# Editing an antibody Fv against an archaeal NIPSNAP protein

The target is a NIPSNAP domain-containing protein from Archaea, or possibly one domain of it. Its site spans a helical surface and neighbouring strands, with both charged and nonpolar side chains. All structures and binding outcomes here are computed predictions, untested by experiment.

Target sequence: MAMYMLYKTTAKSSKEMDDLRVQFQEIYKRHNVDIVGFWTNADAEKEFFYMSRYENEGDYKRKVEELHSDEEYKRLTSKVKEARMDFQSTRLIPKWVAE

Starting Fv: VH: EVQLQQSGAELVKPGASVKLSCTASGFTDNDAIYHWVKQRPEQGLEWIGRIIAEADLTKYDPKFQGKATITADTSSNTAYLQLSSLTSEDTAVYYCAREYYRLYWGQGTTLTVSS VL: DIVLTQSQKFMSTSVGDRVSVTCKASQNIREAVAWYQQKPGQSPKALIYSATKRVSGVPDRFTGSGSGTDFTLTISNVQSEDLAEYFCQQDYGSTRTFGGGTKLEIK

Predicted complex (target, then binder):
Amino acid sequence: MAMYMLYKTTAKSSKEMDDLRVQFQEIYKRHNVDIVGFWTNADAEKEFFYMSRYENEGDYKRKVEELHSDEEYKRLTSKVKEARMDFQSTRLIPKWVAE
Amino acid sequence: EVQLQQSGAELVKPGASVKLSCTASGFTDNDAIYHWVKQRPEQGLEWIGRIIAEADLTKYDPKFQGKATITADTSSNTAYLQLSSLTSEDTAVYYCAREYYRLYWGQGTTLTVSS
Amino acid sequence: DIVLTQSQKFMSTSVGDRVSVTCKASQNIREAVAWYQQKPGQSPKALIYSATKRVSGVPDRFTGSGSGTDFTLTISNVQSEDLAEYFCQQDYGSTRTFGGGTKLEIK
Repeated sequence: MAMYMLYKTTAKSSKEMDDLRVQFQEIYKRHNVDIVGFWTNADAEKEFFYMSRYENEGDYKRKVEELHSDEEYKRLTSKVKEARMDFQSTRLIPKWVAE
Repeated sequence: EVQLQQSGAELVKPGASVKLSCTASGFTDNDAIYHWVKQRPEQGLEWIGRIIAEADLTKYDPKFQGKATITADTSSNTAYLQLSSLTSEDTAVYYCAREYYRLYWGQGTTLTVSS
Repeated sequence: DIVLTQSQKFMSTSVGDRVSVTCKASQNIREAVAWYQQKPGQSPKALIYSATKRVSGVPDRFTGSGSGTDFTLTISNVQSEDLAEYFCQQDYGSTRTFGGGTKLEIK
């Protein structure tokens, strides 16, 4: 069963966070992390949302382990943690997904 | 203000098991990674392992494989360390730490294993 | 497995002096080193992360340097409250390991 993770973060600087997001793209690509999208709150430019999709929970756990063993991921994550005010993840199980 | 509050001191007999707890408060991030660290008197810090709480994904130092079990309850912001088949070698102070871009430490829990 | 070696277990110094605590990694870990201070009876507190970055609120007399395999924590203008044990810690990869610690005595 497919699994989705929705992430929300509030940045200290919208530009800085967007620049960091771009740097994560190659990391997600090399680990085959399916990023569904990346959004900003239309009414709060410092609020960012993004979503990843996994084939199942095993796929999620495997990719989490791969990311946490990737040195560039760890370096960029450290920078993101300094650049953000909060972070929330929400596990989503699809009830219906449009094609 | 961020805080890690650990459970109280434990005095247990050899062969028993114990479960220590660590509750986080004041963190604005819910991507919690908890580490457990052992420190015996006159000895350094020994990393036991960690849990990526949302993924329920653990990793242990080989020395603690089979001795330690790390779990977490994300709804209560609490991490746990269970130690089994206790011996005098398990007498130590046990710290939890929560990773942000570096470790934030709890106050430690003293475990004494004695007959 | 990444081993961190702090070759000096004990150091003695005086208020106002400059002291350097060293840490050597068994492999190249780039800048993935943090430094912690543990005062008697207390839990560790972070001083330095990413080898050179000072944690907010830590006095600027604490500086970190090095990369690769050789890392140094330098304390300038040592103060009496700096009586503590100092540990390096690696956060390279998925494990965490600690140096054996260096106890600093203030005369």

Numbering is sequential along each chain, not by an antibody scheme. Binder residues are marked VH or VL, and unmarked residues belong to the target. Each trial edits the incumbent, the best design so far.

## Trial 1: VH N30D

Q: VH N30, in CDR-H1, pairs backbones with target F87, rests on Q88 and hydrogen-bonds to the S89 backbone. Assume VH N30D is introduced. Is binding predicted to drop?

A: No, it is predicted to stay level, and the edit is not kept. Aspartate, similar in shape, preserves these contacts. VH D31 gains a salt bridge to K81, while VH D29 loses its hydrogen bond to the F87 backbone.

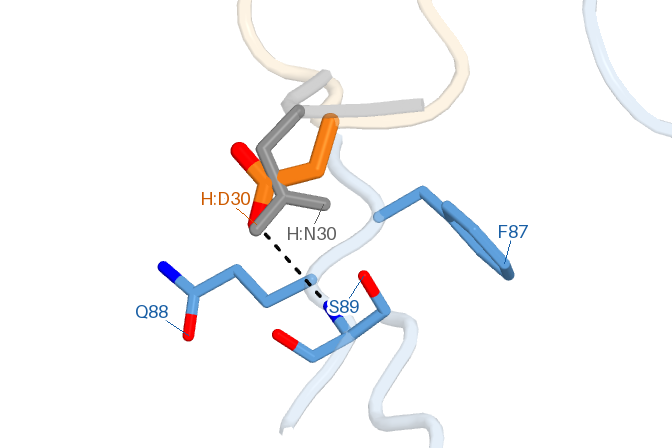
VH N30D, with the old side chain gray, the new one orange, and target F87, Q88 and S89 blue. Dashes in these pictures mark polar contacts in a single prediction; some don't hold up in repeat predictions, and the text doesn't count them.

## Trial 2: VH I52L/E54G

Q: In CDR-H2, VH I52 lies against V64 and H68, while VH E54 touches M5 and forms a salt bridge with R91. Does VH I52L/E54G damage binding?

A: It does; predicted binding suffers greatly. Leucine loses V64, glycine retains only a backbone hydrogen bond to R91, and CDR-H1 sheds some strand contacts. Lost packing and lost charge pairing are both plausible causes.

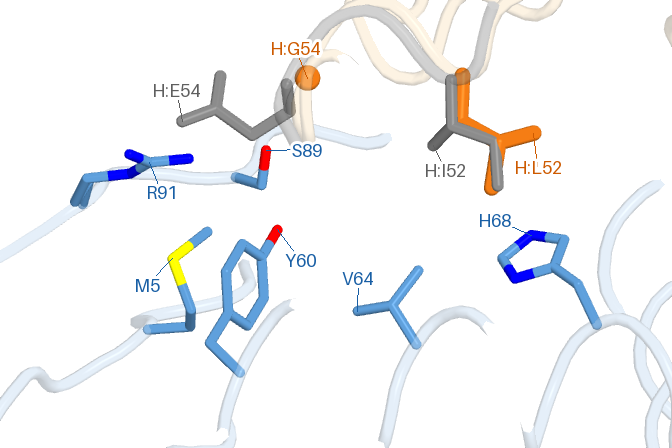
VH I52L/E54G near target M5, V64, H68 and R91.

## Trial 3: VL Y92K

Q: VL Y92, in CDR-L3, leans on E71. Would the VL Y92K variant bind more weakly than the incumbent, or more strongly?

A: Probably neither; the predictions are roughly equal, so tyrosine stays. Lysine keeps the E71 contact and adds a salt bridge. The cost of stripping water from both charges may offset that gain.

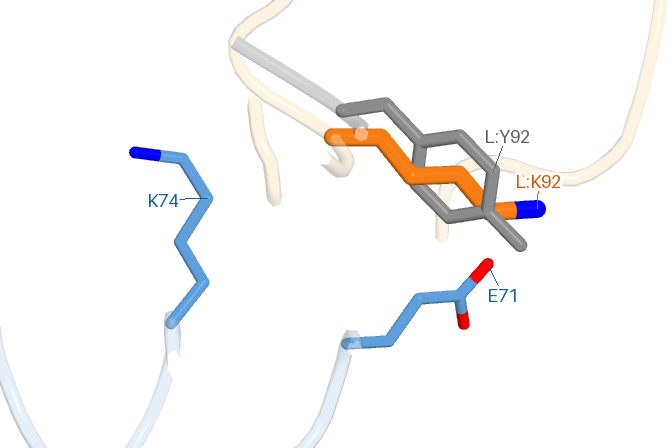
VL Y92K beside target E71 and K74.

## Trial 4: VH N30D/VL R30E

Q: VH N30 runs along F87 to S89, and VL R30, in CDR-L1, sits near the similarly charged R75. A colleague thinks VH N30D/VL R30E binds more poorly than the incumbent. Is that true?

A: No, it is predicted to bind more strongly and becomes the incumbent. VH D30 adds a hydrogen bond to S89, and VL E30 grazes E71. Since VH N30D alone is neutral, the gain probably involves VL R30E, alone or in combination, perhaps by replacing repulsion from R75 with a compatible charge.

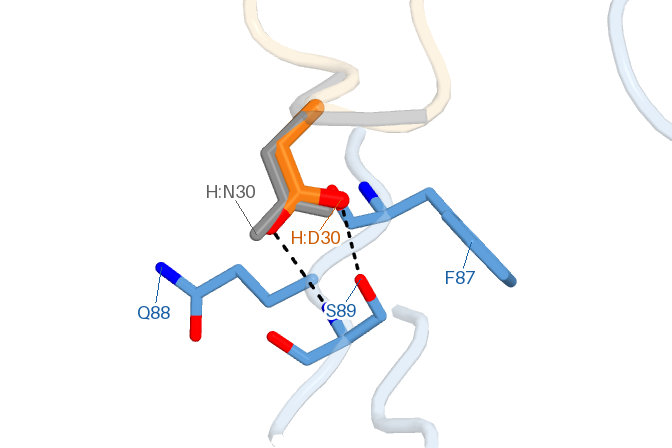
VH N30D alongside target F87, Q88 and S89.

## Trial 5: VH E99Q/VL K53W

Q: VH E99, in CDR-H3, just reaches K81, while VL K53, in CDR-L2, has no stable target contact. Assume VH E99Q/VL K53W is introduced. Is binding predicted to drop?

A: Yes, it is predicted to drop sharply, and the Fv cannot be placed reliably. Lost attraction to K81 or tryptophan's bulk could matter, but such sparse contacts do not explain the result.

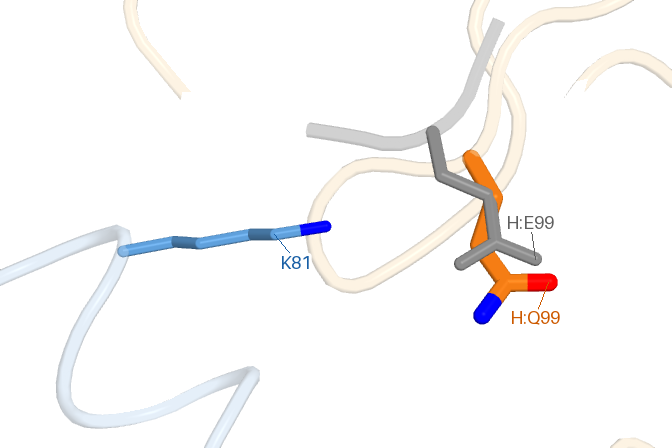
VH E99Q near target K81, overlaid on the incumbent's pose.

## Trial 6: VH L57E/Y101L

Q: VH L57, in CDR-H2, covers K61, V64 and E65, and VH Y101, in CDR-H3, rests on S78 and E82. Does VH L57E/Y101L damage binding?

A: It does; predicted binding suffers severely, with no dependable bound arrangement. Glutamate would put a negative charge beside nonpolar V64 and acidic E65, a plausible penalty, although VH Y101L may contribute.

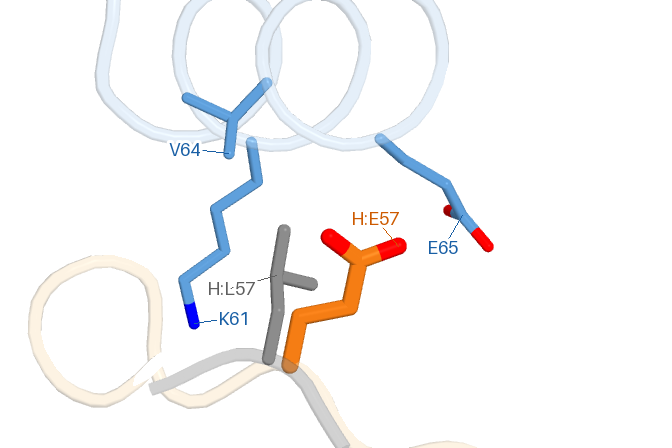
VH L57E near target K61, V64 and E65, overlaid on the incumbent's pose.

## Trial 7: VH Y100F

Q: VH Y100, in CDR-H3, only brushes K81 and R84 in the incumbent. Would VH Y100F bind more weakly or more strongly?

A: Probably neither; modelled binding is roughly equal, and the incumbent stands. Phenylalanine settles against K81, suggesting that the tyrosine hydroxyl is dispensable.

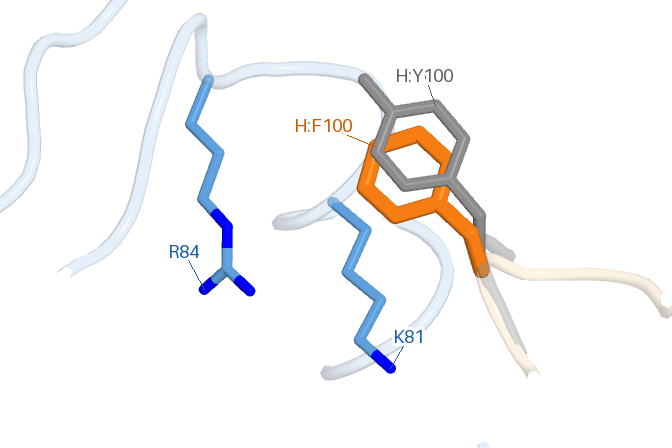
VH Y100F beside target K81 and R84.

## Trial 8: VH I52H/A55D

Q: VH I52 contacts V64 and H68, and nearby VH A55 nestles against Y60 and V64. A colleague expects VH I52H/A55D to bind more poorly. Do the predictions agree?

A: Yes, predicted binding is far poorer, and no trustworthy complex emerges. Both edits bring polar groups to a largely nonpolar patch, where they may lose water without finding partners. Their effects cannot be separated.

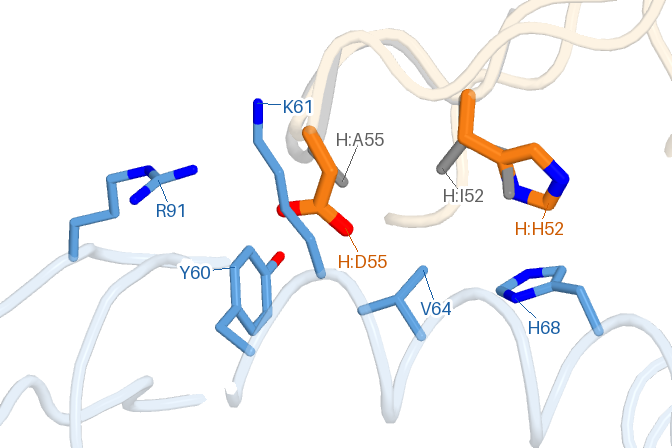
VH I52H/A55D near target Y60, V64 and H68, overlaid on the incumbent's pose.

## Trial 9: VH D31Y/L57S

Q: VH D31, in CDR-H1, forms a salt bridge with R84 and touches F87; VH L57 covers K61, V64 and E65. Assume VH D31Y/L57S is introduced. Is binding predicted to drop?

A: Yes, a steep drop is predicted, leaving the binding geometry uncertain. Tyrosine cannot supply the salt bridge, and serine offers little nonpolar surface to V64. Either loss could be responsible.

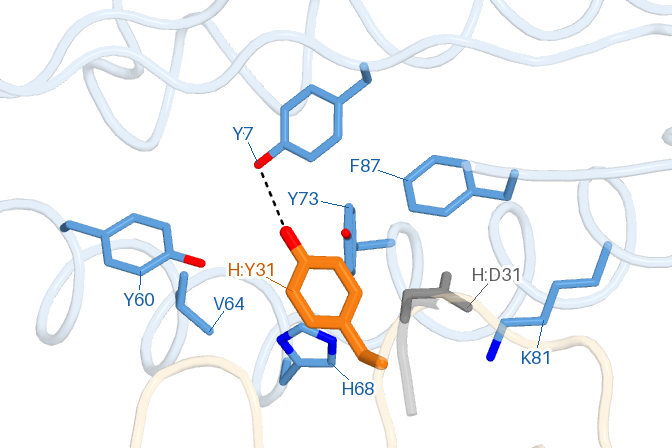
VH D31Y with target residues including Y73, K81 and F87.

## Trial 10: VH L57V

Q: VH L57V shortens the side chain facing K61, V64 and E65. Does it damage binding?

A: It doesn't; predicted binding is stable, though the edit is not carried forward. Valine touches the same residues. VH E54 gains a hydrogen bond to Y60, and the backbones of VH A55 and VH D56 bond to K61. A compact, branched hydrophobic residue seems sufficient here.

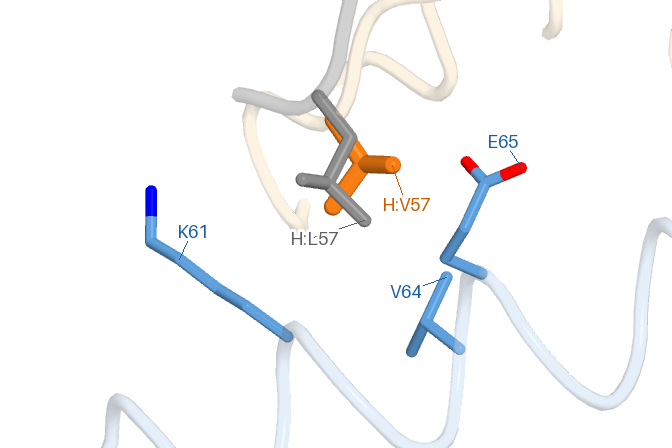
VH L57V facing target K61, V64 and E65.

## Trial 11: VL E30P

Q: VL E30 makes only glancing contact with E71. Would VL E30P bind more weakly than the incumbent, or more strongly?

A: More weakly, according to the prediction. Proline makes no lasting target contact, but so small a contact change explains little. Glutamate may offer longer-range attraction to R75, or proline may distort CDR-L1.

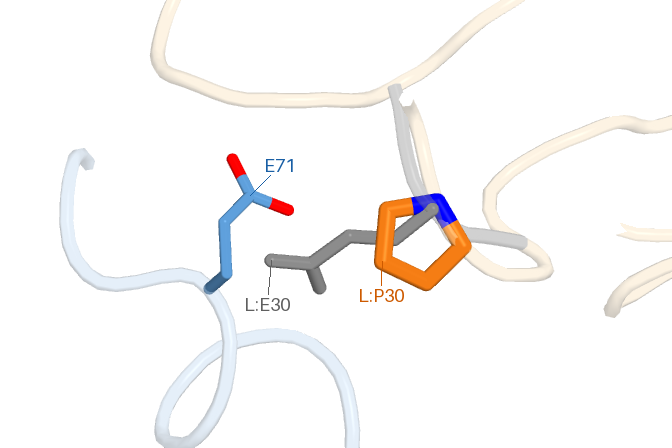
VL E30P near target E71.

## Trial 12: VH D30Y/I52F

Q: VH D30 contacts F87 and Q88 and hydrogen-bonds to S89, while VH I52 meets V64 and H68. Is it true, as a colleague thinks, that VH D30Y/I52F binds more poorly?

A: Yes, computed binding is much poorer. Tyrosine keeps F87 and Q88 but loses the S89 bonds, and phenylalanine retains V64 and H68. The salt bridges from VH D31 to R84 and VH E54 to R91 vanish, suggesting that one or both rings displace the loops.

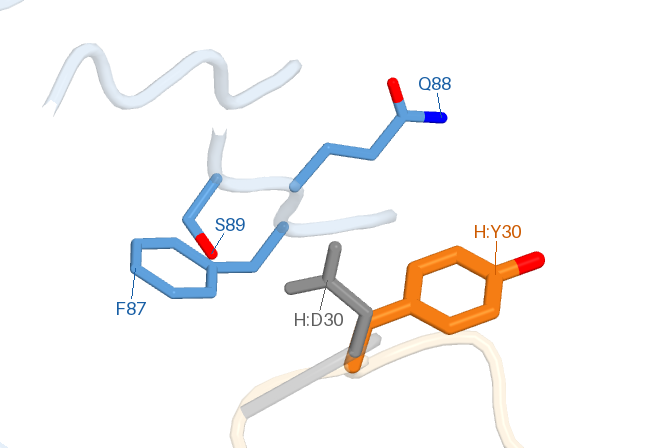
VH D30Y alongside target F87, Q88 and S89.

## Trial 13: VH L57M/Y101H

Q: VH L57 lies over K61, V64 and E65, and VH Y101 over S78 and E82. Assume VH L57M/Y101H is introduced. Is binding predicted to drop?

A: Yes, the predicted drop is large. Methionine keeps leucine's partners, and histidine trades S78 for K81. VH D31 gains a salt bridge to K81, but VH E54 loses its bridge to R91 and VH D30 a bond to S89. These indirect losses may matter, and either edit could cause them.

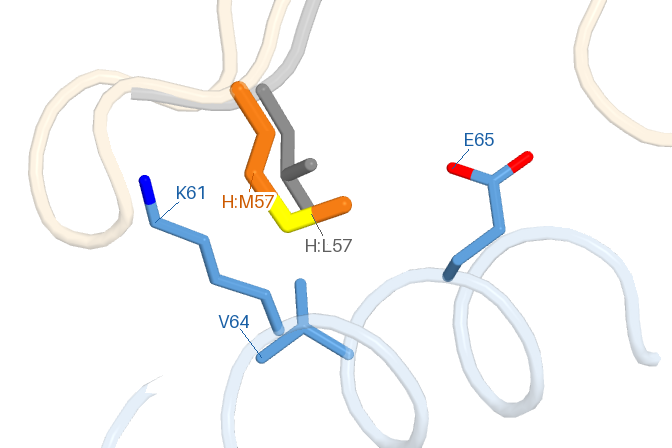
VH L57M facing target K61, V64 and E65.

## Trial 14: VH L57F

Q: VH L57F puts an aromatic ring where leucine meets K61, V64 and E65. Does it damage binding?

A: It does; modelled binding suffers badly, and the Fv finds no convincing placement. This single edit isolates the position. Since valine is tolerated, the ring is probably too bulky or the wrong shape for this helix surface.

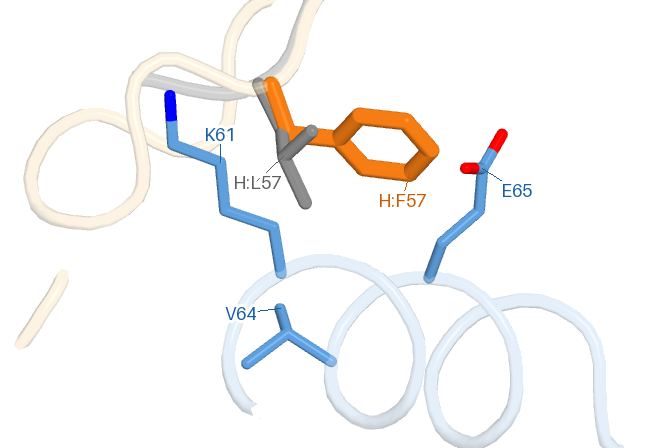
VH L57F near target K61, V64 and E65, overlaid on the incumbent's pose.

## Trial 15: VH Y101H/VL G93A

Q: VH Y101 touches S78 and E82, and the backbone of VL G93, in CDR-L3, hydrogen-bonds to E71 and K74. Would VH Y101H/VL G93A bind more weakly or more strongly?

A: Weaker binding is expected. Histidine again swaps S78 for K81, and VH E99 gains a salt bridge to K81, but alanine loses the E71 bond. Its methyl group may disfavor the backbone shape glycine allows, though histidine could share the blame.

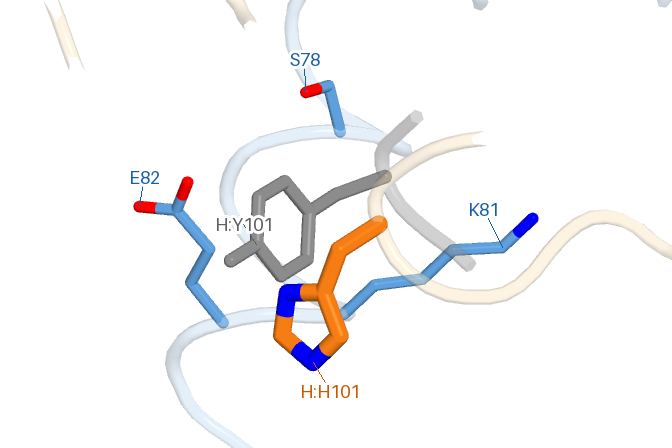
VH Y101H beside target S78, K81 and E82.

## Trial 16: VL D91N/G93E

Q: Through their backbones, VL D91 bonds to K74, and VL G93 to E71 and K74. A colleague suspects that VL D91N/G93E binds more poorly. Is that so?

A: Yes, predicted binding is far poorer, with no reliable docking. Asparagine removes a negative charge near K74, while glutamate adds bulk and charge near acidic E71. Either might unsettle the loop.

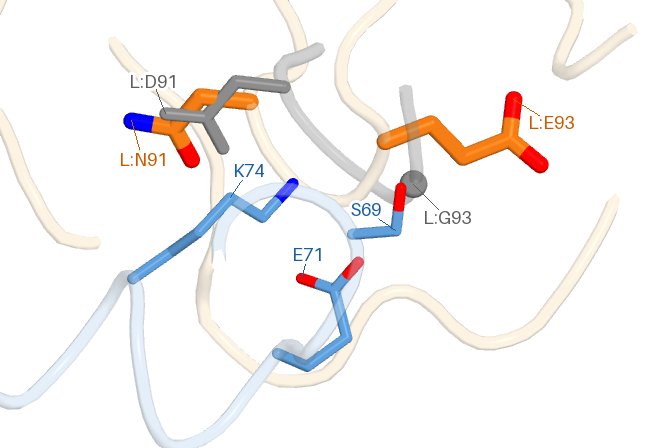
VL D91N/G93E near target S69, E71 and K74, overlaid on the incumbent's pose.

## Trial 17: VH K59N/VL G93E

Q: VH K59, in CDR-H2, skims E65, and VL G93 bonds to E71 and K74. Assume VH K59N/VL G93E is introduced. Is binding predicted to drop?

A: Yes, it is predicted to fall a long way. Asparagine loses touch with the target, and glutamate merely grazes K74, although the VL Y92 backbone picks up a bond there. Every variant replacing VL G93 fares worse, which suggests that glycine matters, but each also carries another edit.

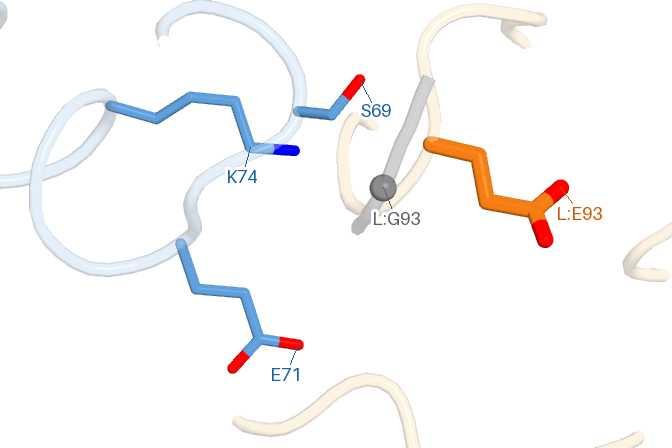
VL G93E beside target S69, E71 and K74.

## Trial 18: VH Y101P

Q: VH Y101P replaces the CDR-H3 tyrosine lying against S78 and E82. Does it damage binding?

A: It doesn't; predicted binding improves, and this variant becomes the incumbent. Proline fits against S78, K81 and E82. Salt bridges form from VH D31 to K81 and from VH R102 to E82, although VH D29, VH D30 and VL Y49 each give up a hydrogen bond. The compact, rigid ring may shape the loop so that nearby charges reach the helix.

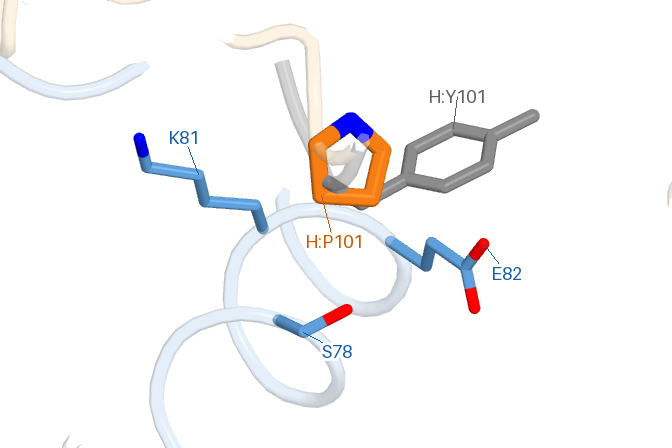
VH Y101P beside target S78, K81 and E82.

## The resulting design

The best design overall carries VH N30D/Y101P and VL R30E. Its predicted binding is far better than the starting Fv's, and its interface is modelled with confidence.

Final Fv: VH: EVQLQQSGAELVKPGASVKLSCTASGFTDDDAIYHWVKQRPEQGLEWIGRIIAEADLTKYDPKFQGKATITADTSSNTAYLQLSSLTSEDTAVYYCAREYPRLYWGQGTTLTVSS VL: DIVLTQSQKFMSTSVGDRVSVTCKASQNIEEAVAWYQQKPGQSPKALIYSATKRVSGVPDRFTGSGSGTDFTLTISNVQSEDLAEYFCQQDYGSTRTFGGGTKLEIK

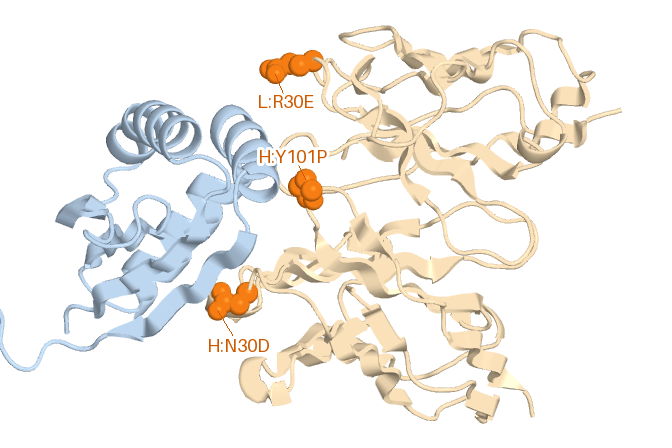
The whole final complex, with the target pale blue, the binder pale orange and side chains that differ from the start as orange spheres.

## What this target wants

Along the target strand from M85 to S89, the predictions favor backbone pairing by VH T28 and VH D30, with a small polar side chain at the latter. They also favor complementary charges: VH D29 and VH D31 at R84, VH D31 at K81, VH E54 at R91, VH K59 at E65 and VH R102 at E82. Glutamate appears preferable to arginine or proline at VL position 30.

On the helices, the predictions favor compact nonpolar residues: VH I52, VH A55 and leucine or valine at VH position 57 around V64, plus proline at VH position 101. VL D91 and VL G93 hold K74 through their backbones, with the glycine also reaching E71.

The clearest thing to avoid is phenylalanine at VH position 57. Paired edits also argue, less directly, against polar residues around V64, added bulk at VH positions 30 and 52 or VL position 93, and removing the acids that meet R84 and R91.